# Designing a minibinder against thioredoxin

Target, thioredoxin from the Terrabacteria group: MIKHTTNLNEFNELIKEGTVLVDFFASWCGPCKMIGPVLEEIDANKETTASIVKVDVDQAREIAMQYRIQVIPTLILFKNGSAVKKESGFMNKSRLLDFIEK

Starting binder: GEEVEEIEVSSGRRSDRLTVRVRSLESLRRAIRRVYREIKNSKAEEIIIELVYVDEDDEESAQASKLTPEISFEELEEKLLRLFRELKRLAQ

Predicted complex (target, then binder):
Amino acid sequence: MIKHTTNLNEFNELIKEGTVLVDFFASWCGPCKMIGPVLEEIDANKETTASIVKVDVDQAREIAMQYRIQVIPTLILFKNGSAVKKESGFMNKSRLLDFIEK
Amino acid sequence: GEEVEEIEVSSGRRSDRLTVRVRSLESLRRAIRRVYREIKNSKAEEIIIELVYVDEDDEESAQASKLTPEISFEELEEKLLRLFRELKRLAQ
């Protein structure tokens, strides 16, 4: 199940262990709306073991500032609390799975 | 030729949206002055830029950011060229 958070403490707990894909988005962002359904498909079909967390940058200013999010969608992959990959822009399903697994 | 830059403008309450669809860096360079003109013609409090790269297979990569209407031409040019190169790298 895809989780949403706007709270920094909750965010830190969500990324603390395992592999977590974080999608930074906003309601004004057209490309973000395209990536949402792709993430839902990946999650629904269990195509990754990674947890998926979505962060609305307008509602989660502290989180967005900490990661210096200047363009969206921005996807950050965390492993055991450490950011290991970051990309900004829409990715189709194949690219997104590669981003998560490779 | 085949490369046609597209600039779409959509007005909202507090923001205007400019969607810039390009296939190459050259197309973007040709479009920047038009984008700048649209920003300066806007009466919105903020500008949303959506940059869309369309590759040879017609697959799209896109990103969005907010910018202030007070942006200079040189700042806009630098920002858009940087974002395009990042978006094209992602699309490879």

Nothing here is measured: the structures and the effects on binding are all computed predictions.

## Strand 4 and its surroundings

What happens when the starting binder, the initial baseline, takes p.Gln63Glu and p.Gln92Glu?

Result: Predicted affinity is lower. Glu63 still rests against target Val71 but loses glutamine's hydrogen bond to the target Ser88 backbone, plausibly because a charged carboxylate cannot donate one. Binder residue 92 lets go of target Arg95, and binder Ser65 trades packing on target Val71 for a hydrogen bond to the target Gln70 backbone.

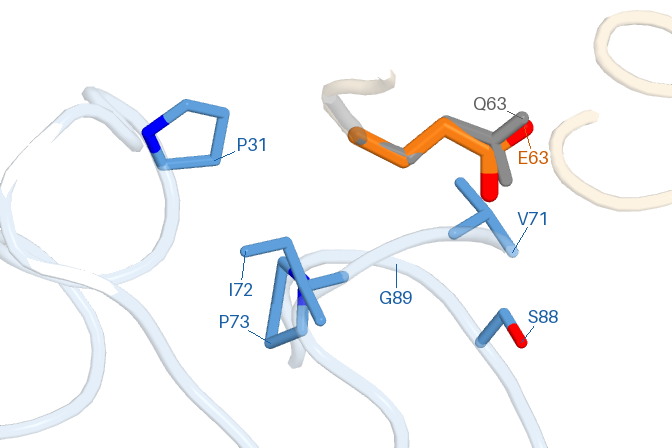
Close-up of p.Gln63Glu near target Val71 and Ser88, with the old side chain gray, the new one orange and target residues blue. In every panel, a dashed line is a polar contact in that particular model; the discussion ignores those that don't recur across predictions.

How do p.Glu50Ile and p.Ser65Trp fare?

Result: Predicted binding is about unchanged, so the baseline stays. On strand 3, Ile50 keeps glutamate's contact with target Pro31 but cannot keep its hydrogen bond to the target Gly30 backbone. Trp65, for all its bulk, packs only on target Val71, as serine does.

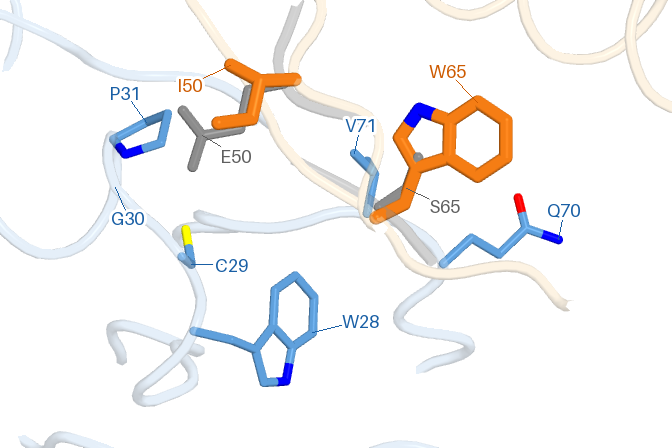
The p.Glu50Ile and p.Ser65Trp replacements with target Gly30, Pro31 and Val71.

What follows from p.Ile48Leu and p.Ala64Phe?

Result: The pair is expected to hurt badly, and no reliable bound arrangement emerges. In the baseline, binder Ile48 lies against target Trp28, while binder Ala64 packs on target Trp28 and Cys29 and pairs backbones with target Ile72. A phenyl ring may not fit there, though neither replacement is isolated.

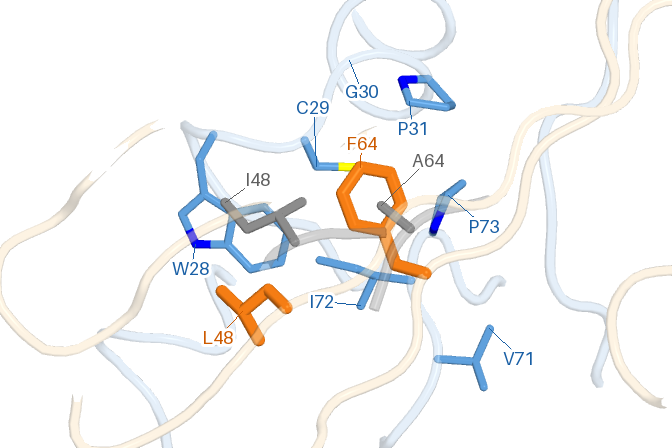
The p.Ile48Leu and p.Ala64Phe replacements with target Trp28, Cys29 and Ile72.

What does p.Gln63Ser do?

Result: It is predicted to boost binding and becomes the baseline. Serine gives up glutamine's packing on target Val71 and its bond to target Ser88, only grazing the nearby surface. A smaller side chain may let strand 4 settle better. Binder Ser65 again switches to target Gln70, but the first variant shows that this switch guarantees no gain.

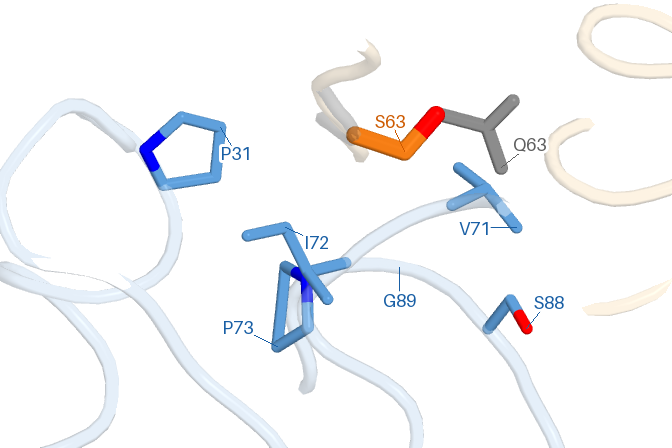
The p.Gln63Ser replacement among target Pro31, Val71, Ser88 and Gly89.

And p.Ser63Leu with p.Leu87Gln?

Result: Predicted affinity is much lower. Leu63 packs on target Val71, Ser88 and Gly89, more extensively than serine, while Gln87 in helix 2 loses leucine's light touch on the latter two. Crowding at 63 or the loss of a nonpolar side chain at 87 could be responsible.

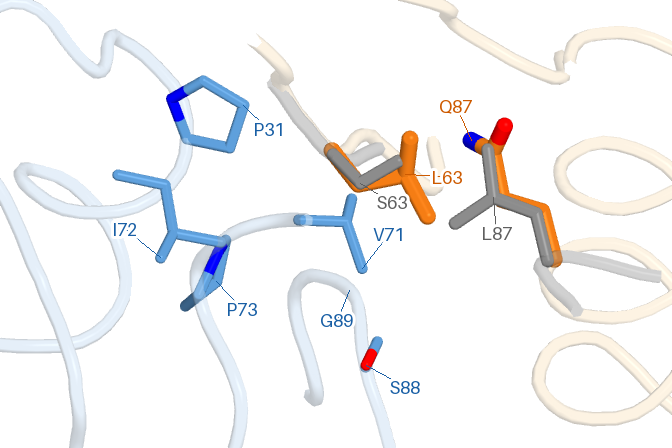
The p.Ser63Leu and p.Leu87Gln replacements with target Val71, Ser88 and Gly89.

What comes of p.Ala62Tyr and p.Ser63Asp?

Result: They are predicted to diminish binding sharply, leaving the binder's placement uncertain. Baseline Ala62 touches target Pro31 and forms a backbone hydrogen bond with target Phe90. A large ring there, or a charge beside it, may disrupt this close approach.

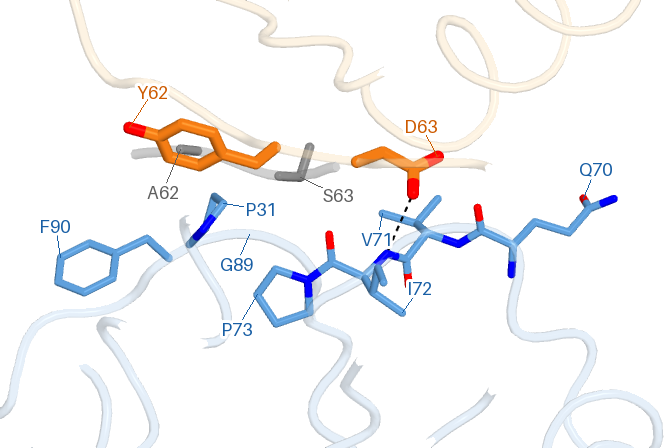
The p.Ala62Tyr and p.Ser63Asp replacements with target Pro31, Val71 and Phe90.

How does the binder respond to p.Arg23Gly and p.Ser61Thr?

Result: The pair is expected to help, and both are carried forward. Thr61 hydrogen-bonds to the backbone of target Phe90, which serine only brushes, and its branched side chain generally suits a strand. Binder loop residue 23 has no lasting target contact either way, so Thr61 is the likelier contributor, though it is not tested alone.

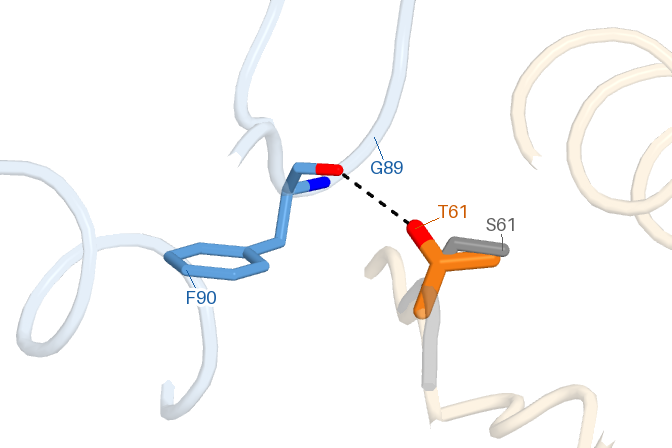
The p.Ser61Thr replacement beside target Gly89 and Phe90.

## Around target Trp28, Pro31 and Met91

What is the effect of p.Glu50Leu and p.Leu90Trp?

Result: Predicted affinity falls steeply, with no dependable model of the complex. By this stage binder Glu50 simply packs on target Pro31, while binder Leu90 lies against target Glu87, Gly89, Met91 and Arg95. Since isoleucine at 50 appears tolerable, an oversized tryptophan at 90 is the stronger suspect.

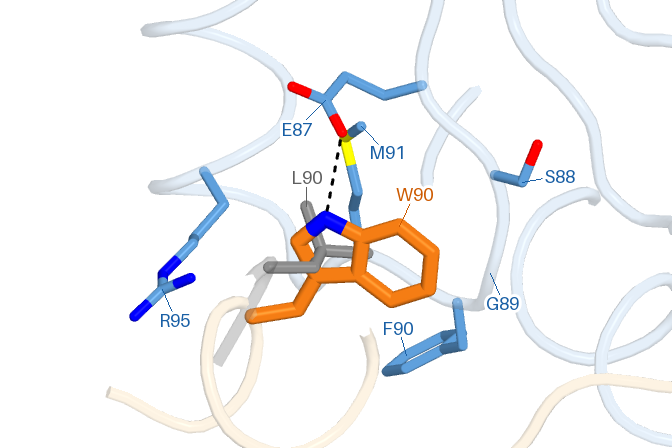
The p.Leu90Trp replacement with target Glu87, Gly89, Met91 and Arg95.

What about p.Arg17Leu with p.Glu50Ser?

Result: This variant is expected to hurt. Leu17 on strand 2 cannot reproduce arginine's hydrogen bond to the target Trp28 backbone, and the short Ser50 hardly reaches target Pro31. Either loss could matter.

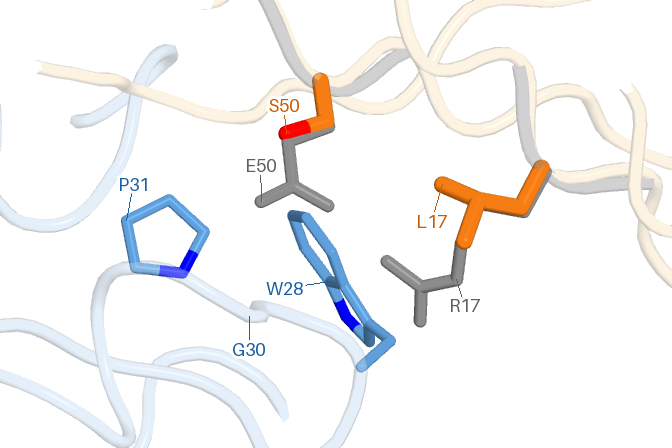
The p.Arg17Leu and p.Glu50Ser replacements with target Trp28, Gly30 and Pro31.

How do p.Ala62Ser and p.Ser65Val compare with the baseline?

Result: Predicted affinity is lower. Ser62 keeps alanine's contacts with target Pro31 and Phe90. Val65, lacking a hydroxyl, exchanges the bond to the target Gln70 backbone for packing on target Val71, and binder Arg82 gains a hydrogen bond to that glutamine. These shifts do not clearly explain the decline.

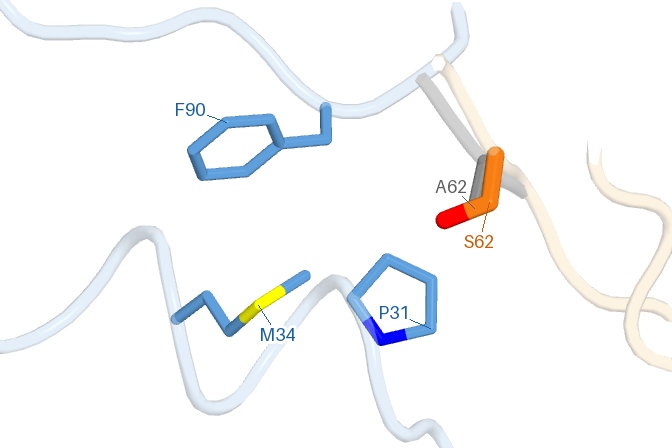
The p.Ala62Ser replacement near target Pro31, Met34 and Phe90.

And p.Ala62Ser by itself?

Result: It is predicted to diminish binding greatly. The backbone bond to target Phe90 survives, but packing on target Pro31 disappears. A polar hydroxyl probably suits this nonpolar spot less well than alanine's plain methyl, and Val65 may soften the penalty in the preceding variant.

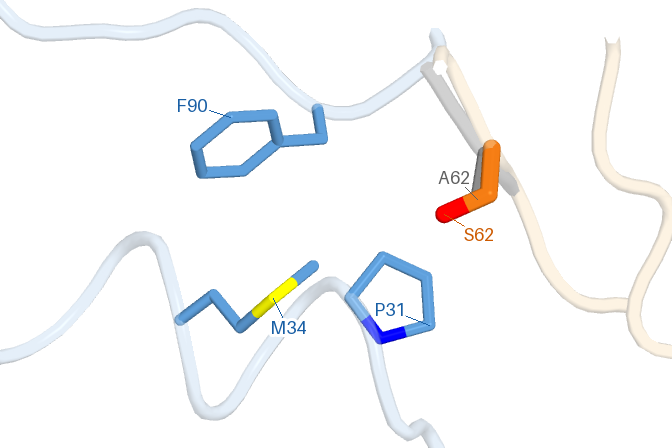
The lone p.Ala62Ser replacement with target Pro31, Met34 and Phe90.

What does p.Asp16Thr change?

Result: It is expected to make little difference and is not kept. Neither side chain at this strand 2 position holds a steady contact with the target.

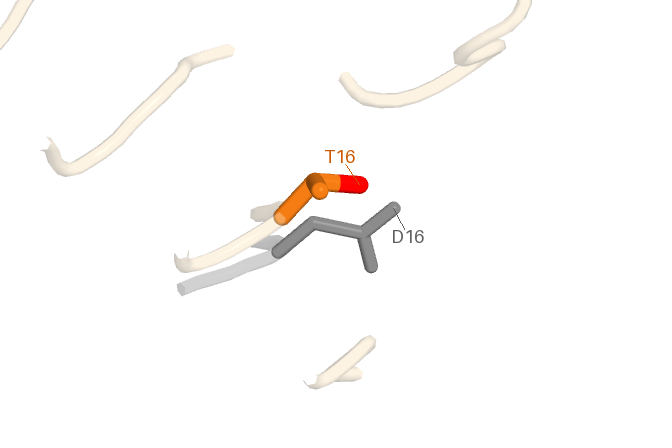
The p.Asp16Thr replacement, with no target residue near enough to draw.

## Helix 2 and the target's Val71 region

What happens with p.Leu90Gln and p.Ala91Met?

Result: Predicted affinity stays about level, and the baseline stands. Gln90 keeps leucine's contacts with target Arg95 and replaces its other packing with hydrogen bonds to the backbone of target Ser88, Gly89 and Phe90. These polar contacts may offset the lost nonpolar ones. Binder residue 91 only skims target Arg95, as alanine or methionine.

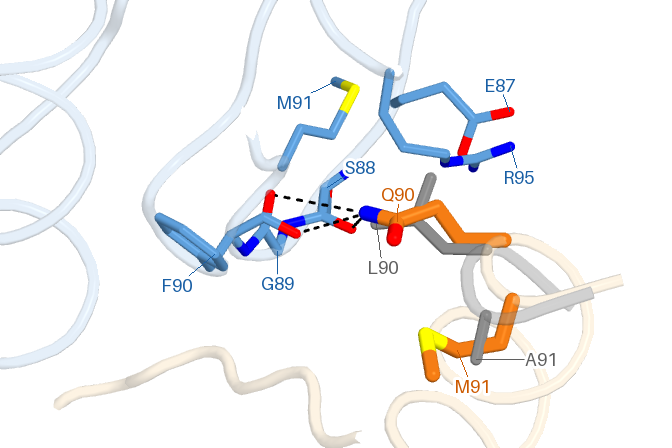
The p.Leu90Gln and p.Ala91Met replacements along target Ser88, Gly89, Phe90 and Arg95.

How do p.Glu86Lys and p.Leu90Met fare?

Result: Together they are expected to hurt considerably. Lys86 reverses a charge and loses glutamate's faint contacts with target Val71 and Ser88. Met90 still packs on target Glu87 and Met91, but no longer on Gly89 or Arg95. Binder Ser65 also slips from target Gln70 back to Val71. The blame cannot be divided.

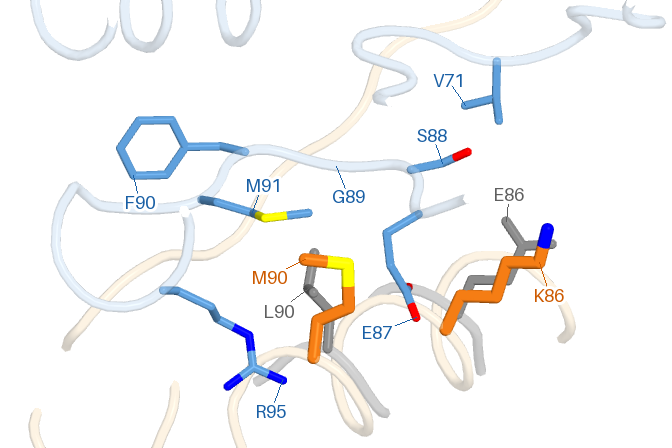
The p.Glu86Lys and p.Leu90Met replacements with target Val71, Glu87, Gly89 and Met91.

What follows from p.Leu83Met and p.Glu86Asp?

Result: Predicted affinity is higher, and both join the baseline. Met83 packs on target Val71 as leucine does, perhaps fitting better through its flexibility. The shorter Asp86 keeps the negative charge and grazes target Glu87 and Ser88 instead of Val71 and Ser88. Such modest shifts leave the gain largely unexplained.

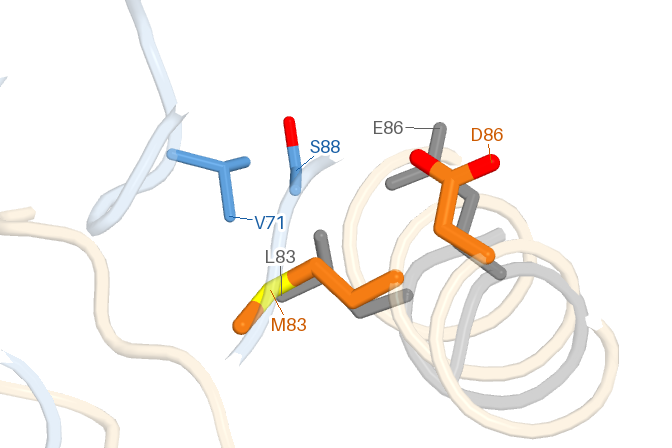
The p.Leu83Met and p.Glu86Asp replacements near target Val71 and Ser88.

What does p.Ala64Tyr do?

Result: It is predicted to diminish binding severely. Tyrosine retains alanine's contacts and adds packing on target Pro31 and Ile72, while binder Lys66 gains a salt bridge to target Asp58. However, binder Glu50 and Ala62 both lose target Pro31, suggesting that the ring displaces its neighbours.

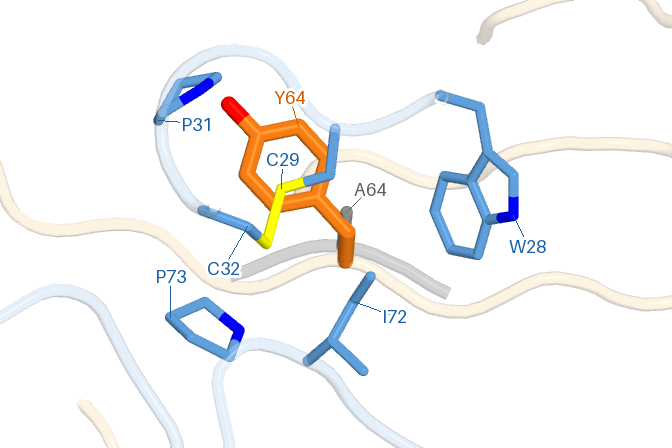
The p.Ala64Tyr replacement among target Trp28, Cys29, Pro31 and Ile72.

And p.Arg17Leu with p.Lys79Gln?

Result: Predicted binding holds roughly steady, so neither is adopted. Leu17 again forfeits the bond to target Trp28. Gln79 brushes target Val71 as well as Gln70, which now hydrogen-bonds with binder Arg82. Unless this compensates, Arg17 seems dispensable, pointing to Ser50 as the problem in the earlier pairing.

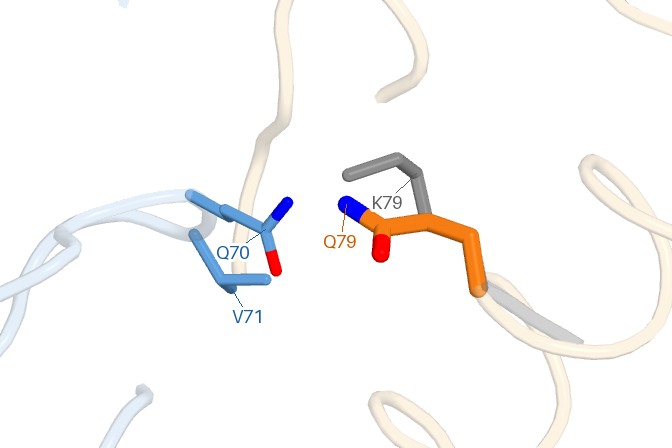
The p.Lys79Gln replacement beside target Gln70 and Val71.

What comes of p.Ala64Trp?

Result: Predicted affinity is far lower, and the binder finds no convincing placement. As with phenylalanine and tyrosine, the likely reason is too little room where alanine nestles against target Trp28 and Cys29.

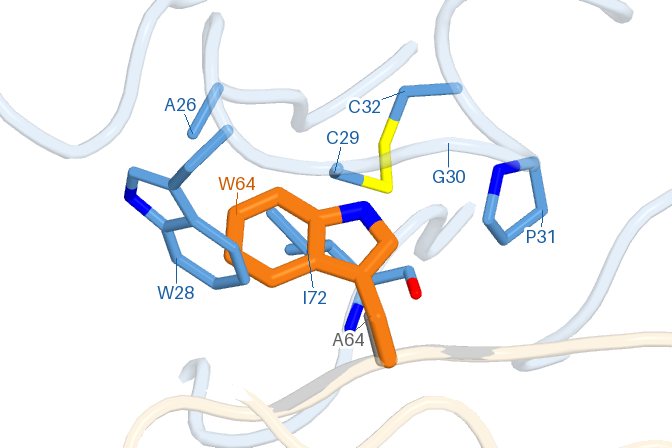
The p.Ala64Trp variant laid onto the earlier design's pose, with target Trp28, Cys29 and Ile72.

## The assembled interface

The best design carries p.Arg23Gly, p.Ser61Thr, p.Gln63Ser, p.Leu83Met and p.Glu86Asp. Its interface is confidently modelled, and its predicted affinity is much higher than the starting binder's.

Final binder: GEEVEEIEVSSGRRSDRLTVRVGSLESLRRAIRRVYREIKNSKAEEIIIELVYVDEDDEETASASKLTPEISFEELEEKLLRMFRDLKRLAQ

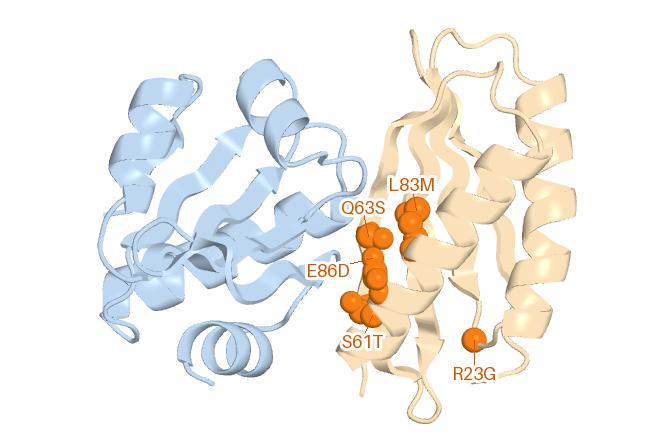
The whole final complex, with the target pale blue, the binder pale orange and side chains that differ from the start as orange spheres.

The predictions favor a strand 4 that lies close to the target, with binder Ala62 and Ala64 pairing backbones with target Phe90 and Ile72. Both positions do best as alanine: aromatic rings fare badly, as does serine at 62. A small, uncharged serine is preferred at 63, while Thr61 and Ser65 supply hydrogen bonds to the target backbone.

Around this strand, the favored binder covers target Trp28 with Ile48 and Lys66, and has a side chain at 50 long enough to reach target Pro31. In helix 2, Met83 meets target Val71, residue 86 stays acidic, and Arg89 forms a salt bridge with target Glu87, although that arginine is never varied. Position 90 appears to accept leucine or glutamine, whereas the variants containing tryptophan or methionine there do poorly. Above all, the predictions argue against adding bulk to strand 4 positions 62 to 64 merely to gain contacts.